User: A methionine on a helix sits within the site this nanobody is modelled against, on a DUF5615 domain-containing protein from Pseudomonas.

Target: MSYRFLIDECLSPKLVRMAHLSGHQATSVRDRGWCGLPDREIIRRTIEGEFTLVTNNSVDFRGTNPPGPGGLFAFEELHAGLLCLNTDQIVMPLEIQTAAFACVLNRLPRDLVNRVLEITAHGDGSHTLVEYELPKN

Starting nanobody: QVQLQESGGGLVQPGGSLRLSCAASGFTSGLSEDSWVRQAPGEGREWVSSIFEELGLIYYADSVKGRFTIARDNVKNTLYLLMDSLKSDDTAVYYCARADFSSRSYSWGQGTQVTVSS

Co-folded model of the target and the binder:
Amino acid sequence: MSYRFLIDECLSPKLVRMAHLSGHQATSVRDRGWCGLPDREIIRRTIEGEFTLVTNNSVDFRGTNPPGPGGLFAFEELHAGLLCLNTDQIVMPLEIQTAAFACVLNRLPRDLVNRVLEITAHGDGSHTLVEYELPKN
Amino acid sequence: QVQLQESGGGLVQPGGSLRLSCAASGFTSGLSEDSWVRQAPGEGREWVSSIFEELGLIYYADSVKGRFTIARDNVKNTLYLLMDSLKSDDTAVYYCARADFSSRSYSWGQGTQVTVSS
């Protein structure tokens, strides 16, 4: 399966290269010149471009109480998925981003239409994956 | 499926050095993560170091930073671990591993014993 990823501006552009080298299409908010746009505009462009959005700003897009009906993606009838990279640490340096995204690339489902895939990188080096519908029917 | 074979282990005194090698039987055409993982007697496996050659990224476990160096020779298709300033705590079976993200395949070597003993 091949995905069309849009890498959020706070994540490293190396994730775009990781996706390409893994057989997927990818671009970034930075490469598109979309840095600084409101999240609502990022959503609109994500939907129009049929991108799977990759972000470390999970709360803004899927809300504070997943798998609840929160966040900006909850208002979209059809989308190509949301991939949230989370950590239980204060910051997400490149090492953590790389490890989390590598783990996801090895475990991608058939598609993420109207779904969220969350990965959380823990301080002990382990990862937790959770997948759910958004919006919830 | 890539086959991996480690070599270069042995007995060494504390403070000594060793170079481990891991020969691969095939190449990847996309992103790969090449790693060294070790297992001490009676313990679980411990990640040691990884290289994402195609990204130019190298990572080390805190316990080995500054003492160990990972490298990949793409012409020989061989992964190396250069171990300096060895300690008794480094005694373990060392395995190499390769994850190929385009094929979603994962390969392990058979392991090579490193013993650091005075």
């Amino acid at each position: 399966m091949s995905y069309r990823f849009l890498i959020d501006e706070c994540l490293s552009p190396k994730l775009v290269r990781m996706a390409h080298l893994s057989g997927h299409q990818a671009t970034s908010v930075r490469d598109r010149g979309w840095c600084g746009l409101p999240d609502r505009e990022i959503i609109r462009r994500t939907i129009e471009g049929e991108f799977t959005l990759v972000t470390n700003n999970s709360v803004d897009f899927r809300g504070t109480n997943p798998p609840g009906p929160g966040g900006l993606f909850a208002f979209e009838e059809l989308h190509a998925g949301l991939l949230c990279l989370n950590t239980d640490q204060i910051v997400m340096p490149l090492e953590i981003q790389t490890a989390a995204f590598a783990c996801v690339l090895n475990r991608l489902p058939r598609d993420l239409v109207n779904r969220v895939l969350e990965i959380t990188a823990h301080g002990d080096g382990s990862h937790t994956l959770v997948e759910y519908e958004l919006p919830k029917n | 499926q890539v086959q991996l074979q480690e070599s270069g282990g042995g007995l060494v005194q504390p403070g000594g050095s060793l170079r481990l090698s891991c020969a691969a039987s095939g190449f990847t055409s996309g992103l790969s993560e090449d790693s060294w993982v070790r297992q001490a007697p009676g313990e679980g496996r411990e990640w040691v170091s990884s290289i994402f050659e195609e990204l130019g990224l190298i990572y080390y476990a805190d316990s080995v930073k500054g003492r160990f160096t990972i490298a990949r020779d793409n012409v020989k298709n061989t992964l190396y671990l250069l171990m300096d300033s060895l300690k008794s705590d480094d005694t373990a079976v060392y395995y190499c591993a390769r994850a190929d993200f385009s094929s979603r395949s994962y390969s392990w070597g058979q392991g090579t014993q490193v013993t650091v003993s005075s």

How do they meet?

Reply: That methionine, Met18, touches binder Leu31 in CDR1 and Leu55 in CDR2. Binder Phe52 and Tyr59 cover target Thr98, while CDR3 reaches target Ser22, Ala102, Asn106 and Leu108. Numbering is sequential along each chain, without an antibody scheme. All structures and binding changes here are computed, with none measured in a laboratory.

User: What does p.Asp100Glu do?

Reply: Predicted binding is essentially unchanged, so the start remains the running best. Neither acidic side chain holds a steady target contact from this CDR3 position.

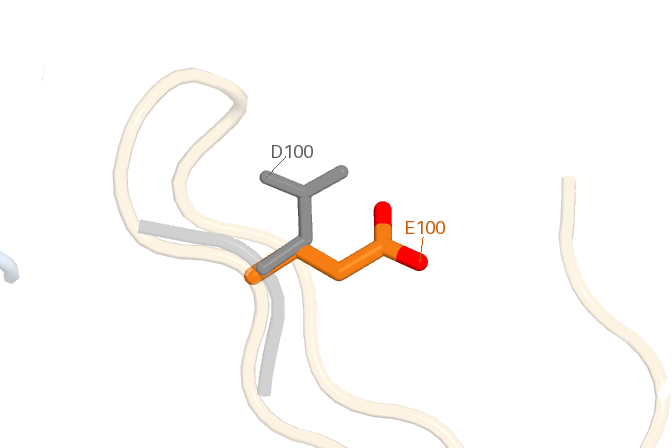
Binder p.Asp100Glu, old side chain gray and new orange, with no target residue (blue in close-ups) near enough to draw. Throughout, dashed lines are the polar contacts of just the one model drawn; the text follows the consensus of the predictions, so the two can differ.

User: And p.Leu31Ile/p.Phe101Val?

Reply: This design ranks far worse. Binder Leu31 lies against target Met18 and Leu21, sharing a backbone hydrogen bond with the latter, while Phe101 in CDR3 covers target Ala102 and Asn106. The variant cannot be placed reliably. Both replacements branch next to the backbone and may fit poorly, but their effects cannot be separated.

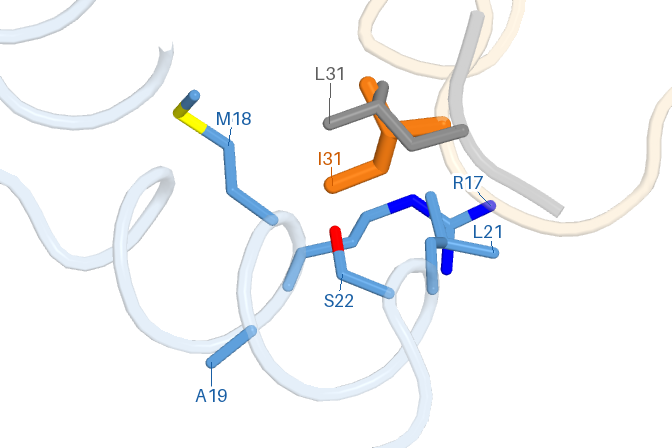
Binder p.Leu31Ile, overlaid on the earlier pose, beside target Met18, Leu21 and Ser22.

User: What about p.Ser102Val?

Reply: It is predicted to improve binding and becomes the running best. This CDR3 residue touches target Ser22 both before and after. Valine offers two methyl groups in place of a hydroxyl, which plausibly makes a fuller nonpolar contact.

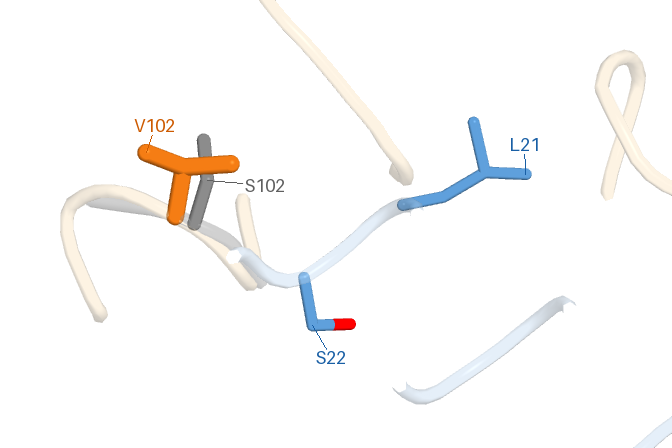
Binder p.Ser102Val beside target Leu21 and Ser22.

User: How does p.Leu31Ile/p.Tyr59Phe/p.Phe101Leu fare?

Reply: Predicted binding is greatly reduced, and no dependable pose emerges. Binder Leu31 changes shape, Tyr59 loses the hydroxyl available for its hydrogen bond to target Thr98, and Phe101 loses the ring now spanning target Ser22, Ala102 and Asn106. Hydrophobic character alone seems insufficient, though no single substitution can be blamed.

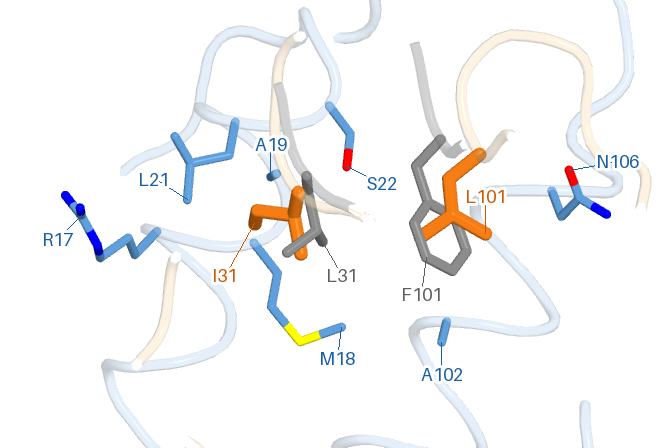
Binder p.Leu31Ile/p.Phe101Leu, overlaid on the earlier pose, near target Met18, Leu21, Ser22, Ala102 and Asn106.

User: And p.Phe52Tyr/p.Asp100Glu/p.Tyr106Glu?

Reply: The combination is expected to enhance affinity, and all three substitutions carry forward. In CDR2, Tyr52 keeps the contact with target Thr98 but drops Ala102. Binder residue 100 only grazes target Asn106 either way, and binder residue 106 in CDR3 has no lasting partner. These contacts do not explain the gain.

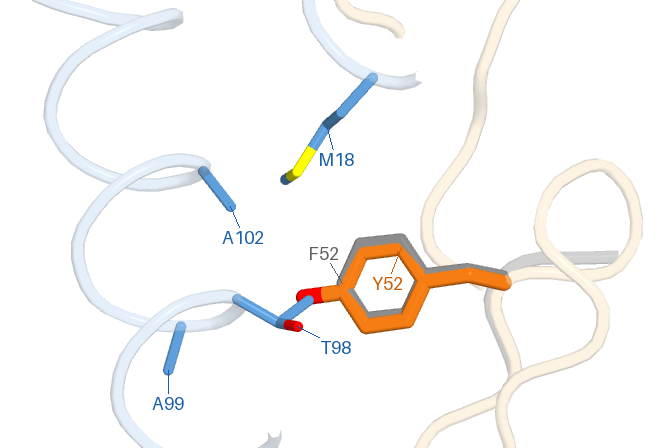
Binder p.Phe52Tyr near target Met18, Thr98 and Ala102.

User: What happens with p.Tyr52Phe/p.Tyr59Leu/p.Glu100Thr?

Reply: It ranks far worse than the new running best. Binder positions 52 and 100 keep their contacts. Leu59, however, retains only target Glu95, losing tyrosine's packing and hydrogen bond with Thr98. The smaller side chain probably cannot span both target residues, although this design does not isolate it.

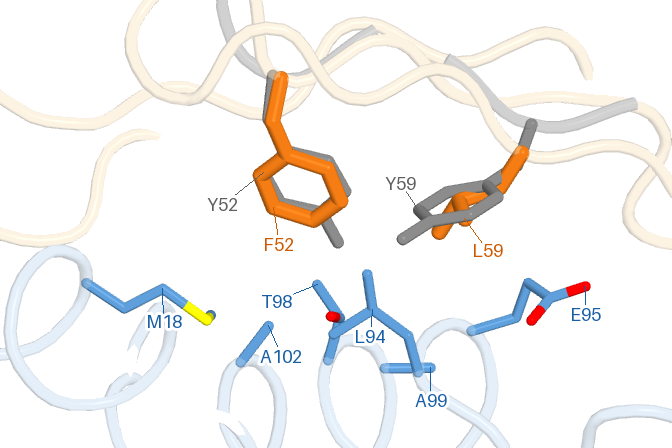
Binder p.Tyr52Phe/p.Tyr59Leu near target Leu94, Glu95, Thr98 and Ala102.

User: And p.Leu55Val/p.Tyr59Glu?

Reply: This pair is predicted to impair binding severely. Binder Leu55 rests against target Arg17 and Met18, with a backbone hydrogen bond to Lys14. Valine has less reach, while glutamate at binder position 59 replaces a ring with a negative charge near target Glu95. Either could hurt, but the variant's placement is too uncertain to tell.

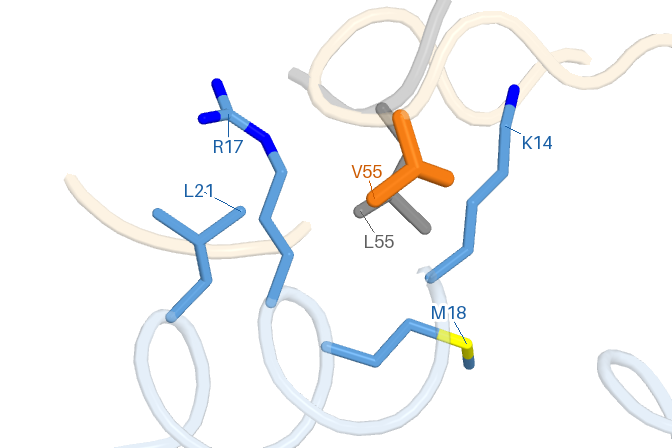
Binder p.Leu55Val near target Lys14, Arg17, Met18 and Leu21.

User: What does p.Val102Ser do?

Reply: Restoring serine is expected to reduce affinity sharply. Where valine sits against target Ser22, serine merely brushes Leu21 and Ser22, and binder Phe101 loses its own Ser22 contact. This single substitution suggests that valine both packs directly and helps position the neighbouring ring.

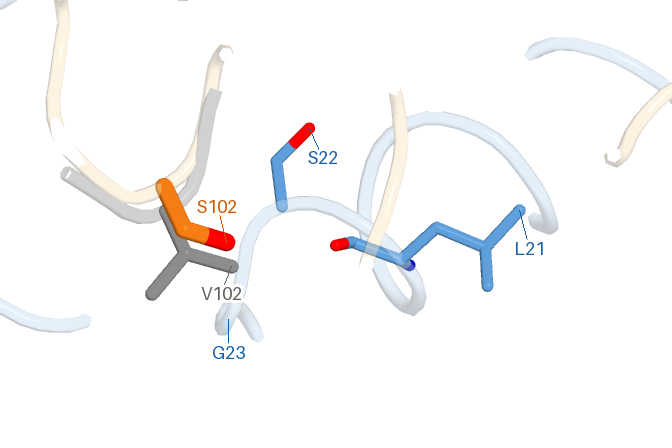
Binder p.Val102Ser beside target Leu21, Ser22 and Gly23.

User: How about p.Leu31Met/p.Ala99Gly/p.Arg104Leu?

Reply: The design ranks far worse, with no trustworthy pose. In the running best, CDR3 Arg104 lies along target Asn106 and Leu108 and hydrogen-bonds to the Leu108 backbone, which a leucine side chain cannot do. Glycine may loosen CDR3 where alanine skims target Asn106, and methionine may fit differently against target Met18 and Leu21. Their individual effects remain unresolved.

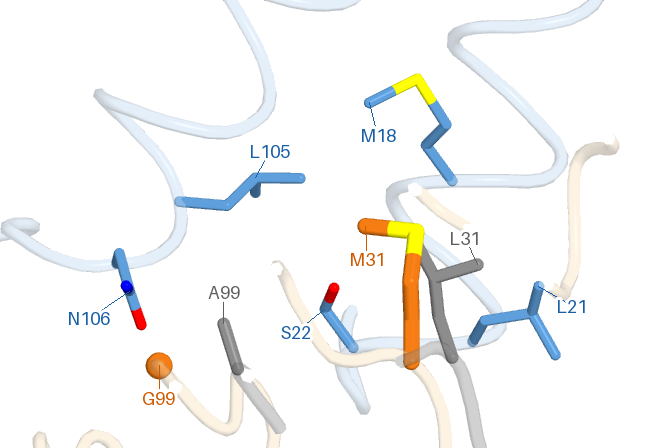
Binder p.Leu31Met/p.Ala99Gly near target Met18, Leu21, Leu105 and Asn106.

User: And p.Ser32Ile/p.Tyr52Phe/p.Glu53Trp?

Reply: Predicted binding is much reduced. Binder positions 32 in CDR1 and 53 in CDR2 have no stable contact before or after. Yet binder residues 52 and 59 stop packing against target Thr98, and Phe101 leaves target Ser22, while Leu57 gains target Lys14. The added bulk may shift the loops indirectly.

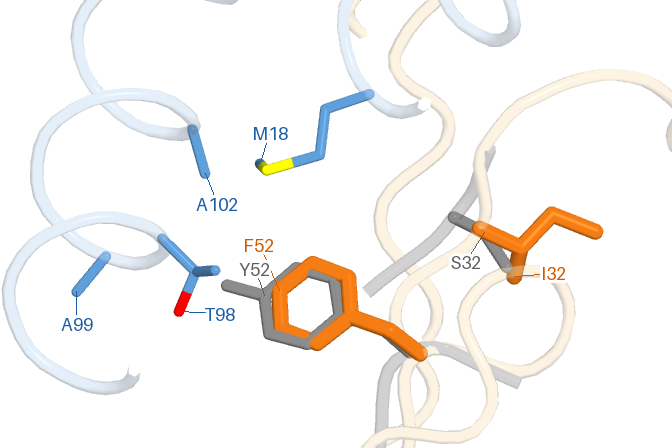
Binder p.Ser32Ile/p.Tyr52Phe with target Met18, Thr98 and Ala102.

User: What about p.Leu55Asn/p.Phe101His?

Reply: Together they are expected to reduce affinity greatly, and the complex is not modelled with confidence. Both put polar groups where hydrophobic side chains pack: binder Leu55 against target Arg17 and Met18, and binder Phe101 across target Ser22, Ala102, Leu105 and Asn106. Burying polar atoms without partners is costly, a possible cause at either position.

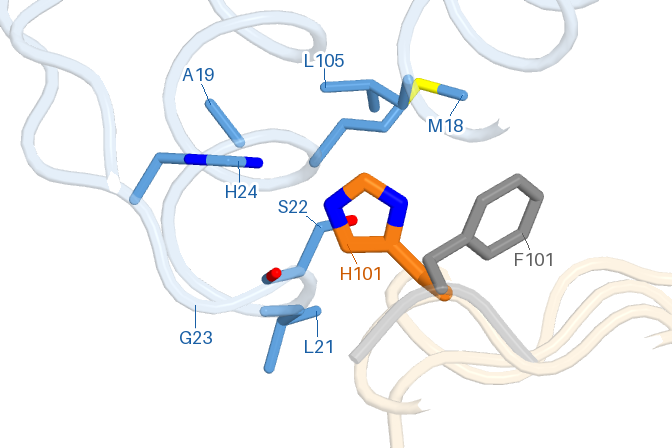
Binder p.Phe101His, overlaid on the earlier pose, near target Met18, Ser22 and Leu105.

User: And p.Leu55Ile/p.Glu100Asp/p.Val102Thr?

Reply: This set ranks far worse. Binder Ile55 keeps leucine's contacts, Asp100 loses a faint touch on target Asn106, and Leu57 picks up target Lys14. Binder Thr102 trades packing against target Ser22 for a hydrogen bond to the Leu21 backbone, and Phe101 also loses Ser22. Since threonine is shaped much like valine, polarity at binder position 102 is a reasonable suspect, consistent with the serine result.

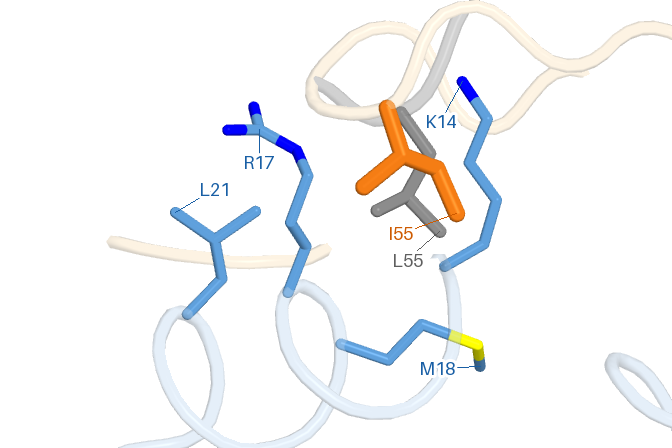
Binder p.Leu55Ile near target Lys14, Arg17, Met18 and Leu21.

User: How does p.Glu100Asp/p.Ser103Ala/p.Arg104Lys compare?

Reply: It is predicted to impair binding heavily. Contacts at binder positions 100 and 103 stay marginal or absent. Lys104 keeps the charge but loses arginine's hydrogen bond, only skimming target Leu105, Asn106 and Leu108, while binder Phe101 slips off target Serine 22. Arginine's longer reach and flat, hydrogen-donating tip may matter more than charge.

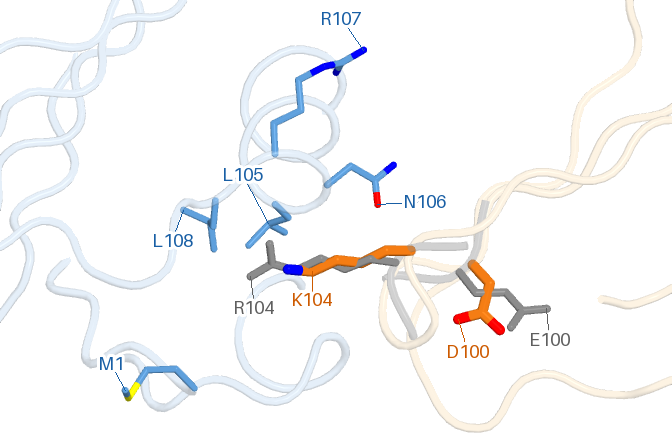
Binder p.Glu100Asp/p.Arg104Lys near target Leu105, Asn106 and Leu108.

User: And p.Tyr52Thr/p.Leu57Trp/p.Arg104Ala?

Reply: Predicted binding is strongly reduced. The binder loses a ring at target Thr98 and the arginine reaching target Leu108, while CDR2 gains bulk where Leu57 meets target Leu94. Without a reliable pose, any of the three could be responsible.

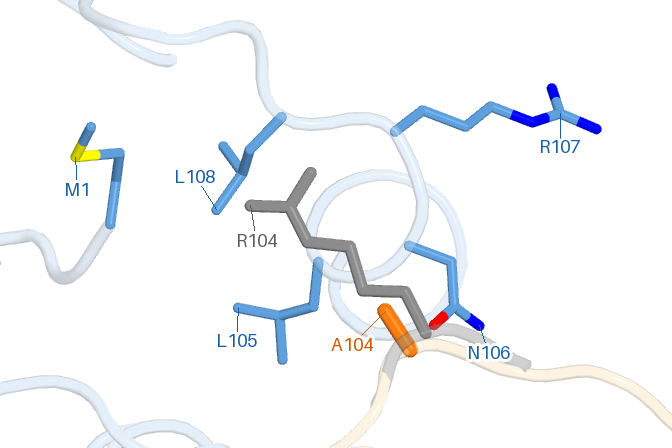
Binder p.Arg104Ala, overlaid on the earlier pose, near target Asn106, Arg107 and Leu108.

User: What of p.Ser32Ile/p.Arg104Lys/p.Glu106Tyr?

Reply: Against the running best, it ranks far worse. Binder positions 32 and 106 make no persistent contact in either form. Lys104 again gives up arginine's packing and its hydrogen bond to target Leu108, leaving only glancing contacts. The repetition strengthens the case for arginine, though lysine never appears as a lone substitution.

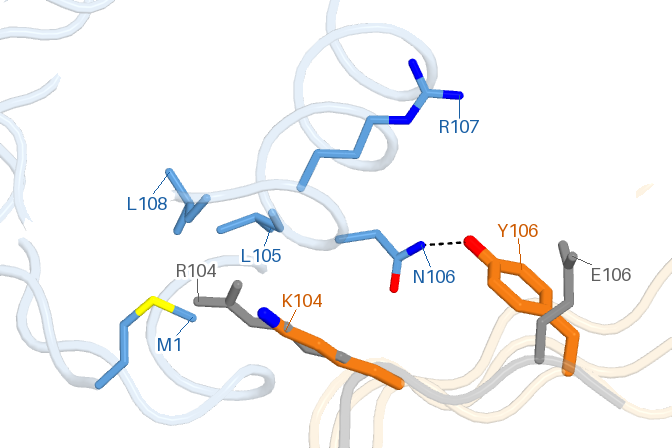
Binder p.Arg104Lys/p.Glu106Tyr near target Leu105, Asn106 and Leu108.

User: And p.Tyr59Trp/p.Ala99Gln?

Reply: Predicted binding is improved, and both substitutions join the running best. Binder Trp59 lacks tyrosine's hydrogen bond but still covers target Glu95 and Thr98 and extends to Leu94. Binder Gln99 packs against and hydrogen-bonds to target Asn106, which alanine hardly reaches. The broader ring, the longer polar side chain or both may supply the gain.

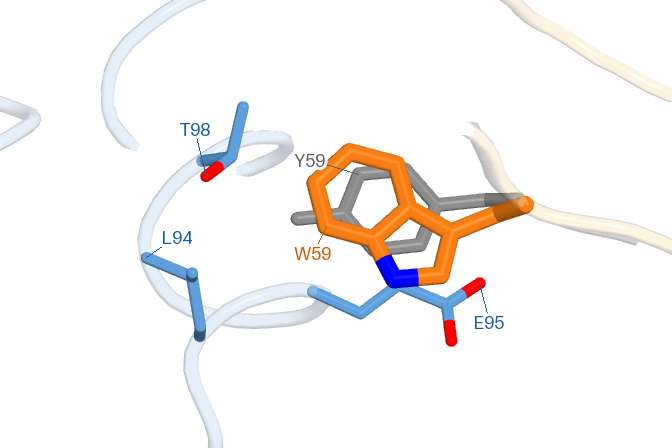
Binder p.Tyr59Trp beside target Leu94, Glu95 and Thr98.

User: What does p.Leu57Trp do alone?

Reply: It is expected to reduce affinity drastically, so leucine stays. Binder Leu57 touches target Leu94, whereas the tryptophan variant has no convincing placement. There may be too little room for so large a ring.

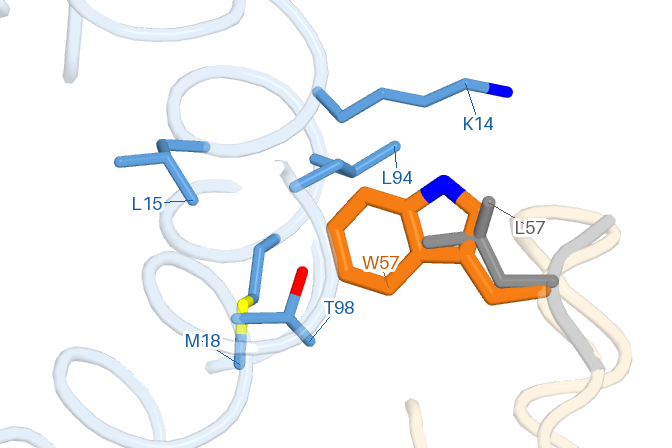
Binder p.Leu57Trp, overlaid on the earlier pose, near target Lys14, Met18, Leu94 and Thr98.

User: Which design ranks highest overall?

Reply: The one carrying p.Phe52Tyr/p.Tyr59Trp/p.Ala99Gln/p.Asp100Glu/p.Ser102Val/p.Tyr106Glu. It ranks far better than the start, and its interface is predicted with confidence.

Its sequence: QVQLQESGGGLVQPGGSLRLSCAASGFTSGLSEDSWVRQAPGEGREWVSSIYEELGLIWYADSVKGRFTIARDNVKNTLYLLMDSLKSDDTAVYYCARQEFVSRSESWGQGTQVTVSS

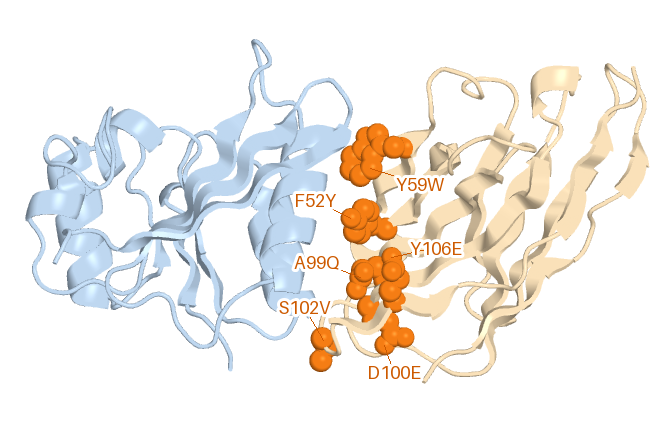
The final complex, target pale blue and binder pale orange, with side chains that differ from the start as orange spheres.

User: What does this target want from a binder?

Reply: The predictions favor closely fitted hydrophobic side chains across its helices, supported by a few hydrogen bonds. Binder Leu31 and Leu55 cover target Met18, and backbone hydrogen bonds link binder residues 31, 54 and 55 to that same stretch. Aromatic rings at binder positions 52 and 59 cover target Thr98. In CDR3, Phe101 and nonpolar Val102 meet target Ser22, Gln99 pairs with target Asn106, and Arg104 reaches the backbone of target Leu108.

The clearest preferences, from single substitutions, are valine over serine at binder position 102 and leucine over tryptophan at 57. Less directly, the combined designs favor keeping leucine at 31 and 55 and phenylalanine at 101, while avoiding extra bulk at 32 and 53, a nonaromatic residue at 59, and replacement of Arg104, even by lysine.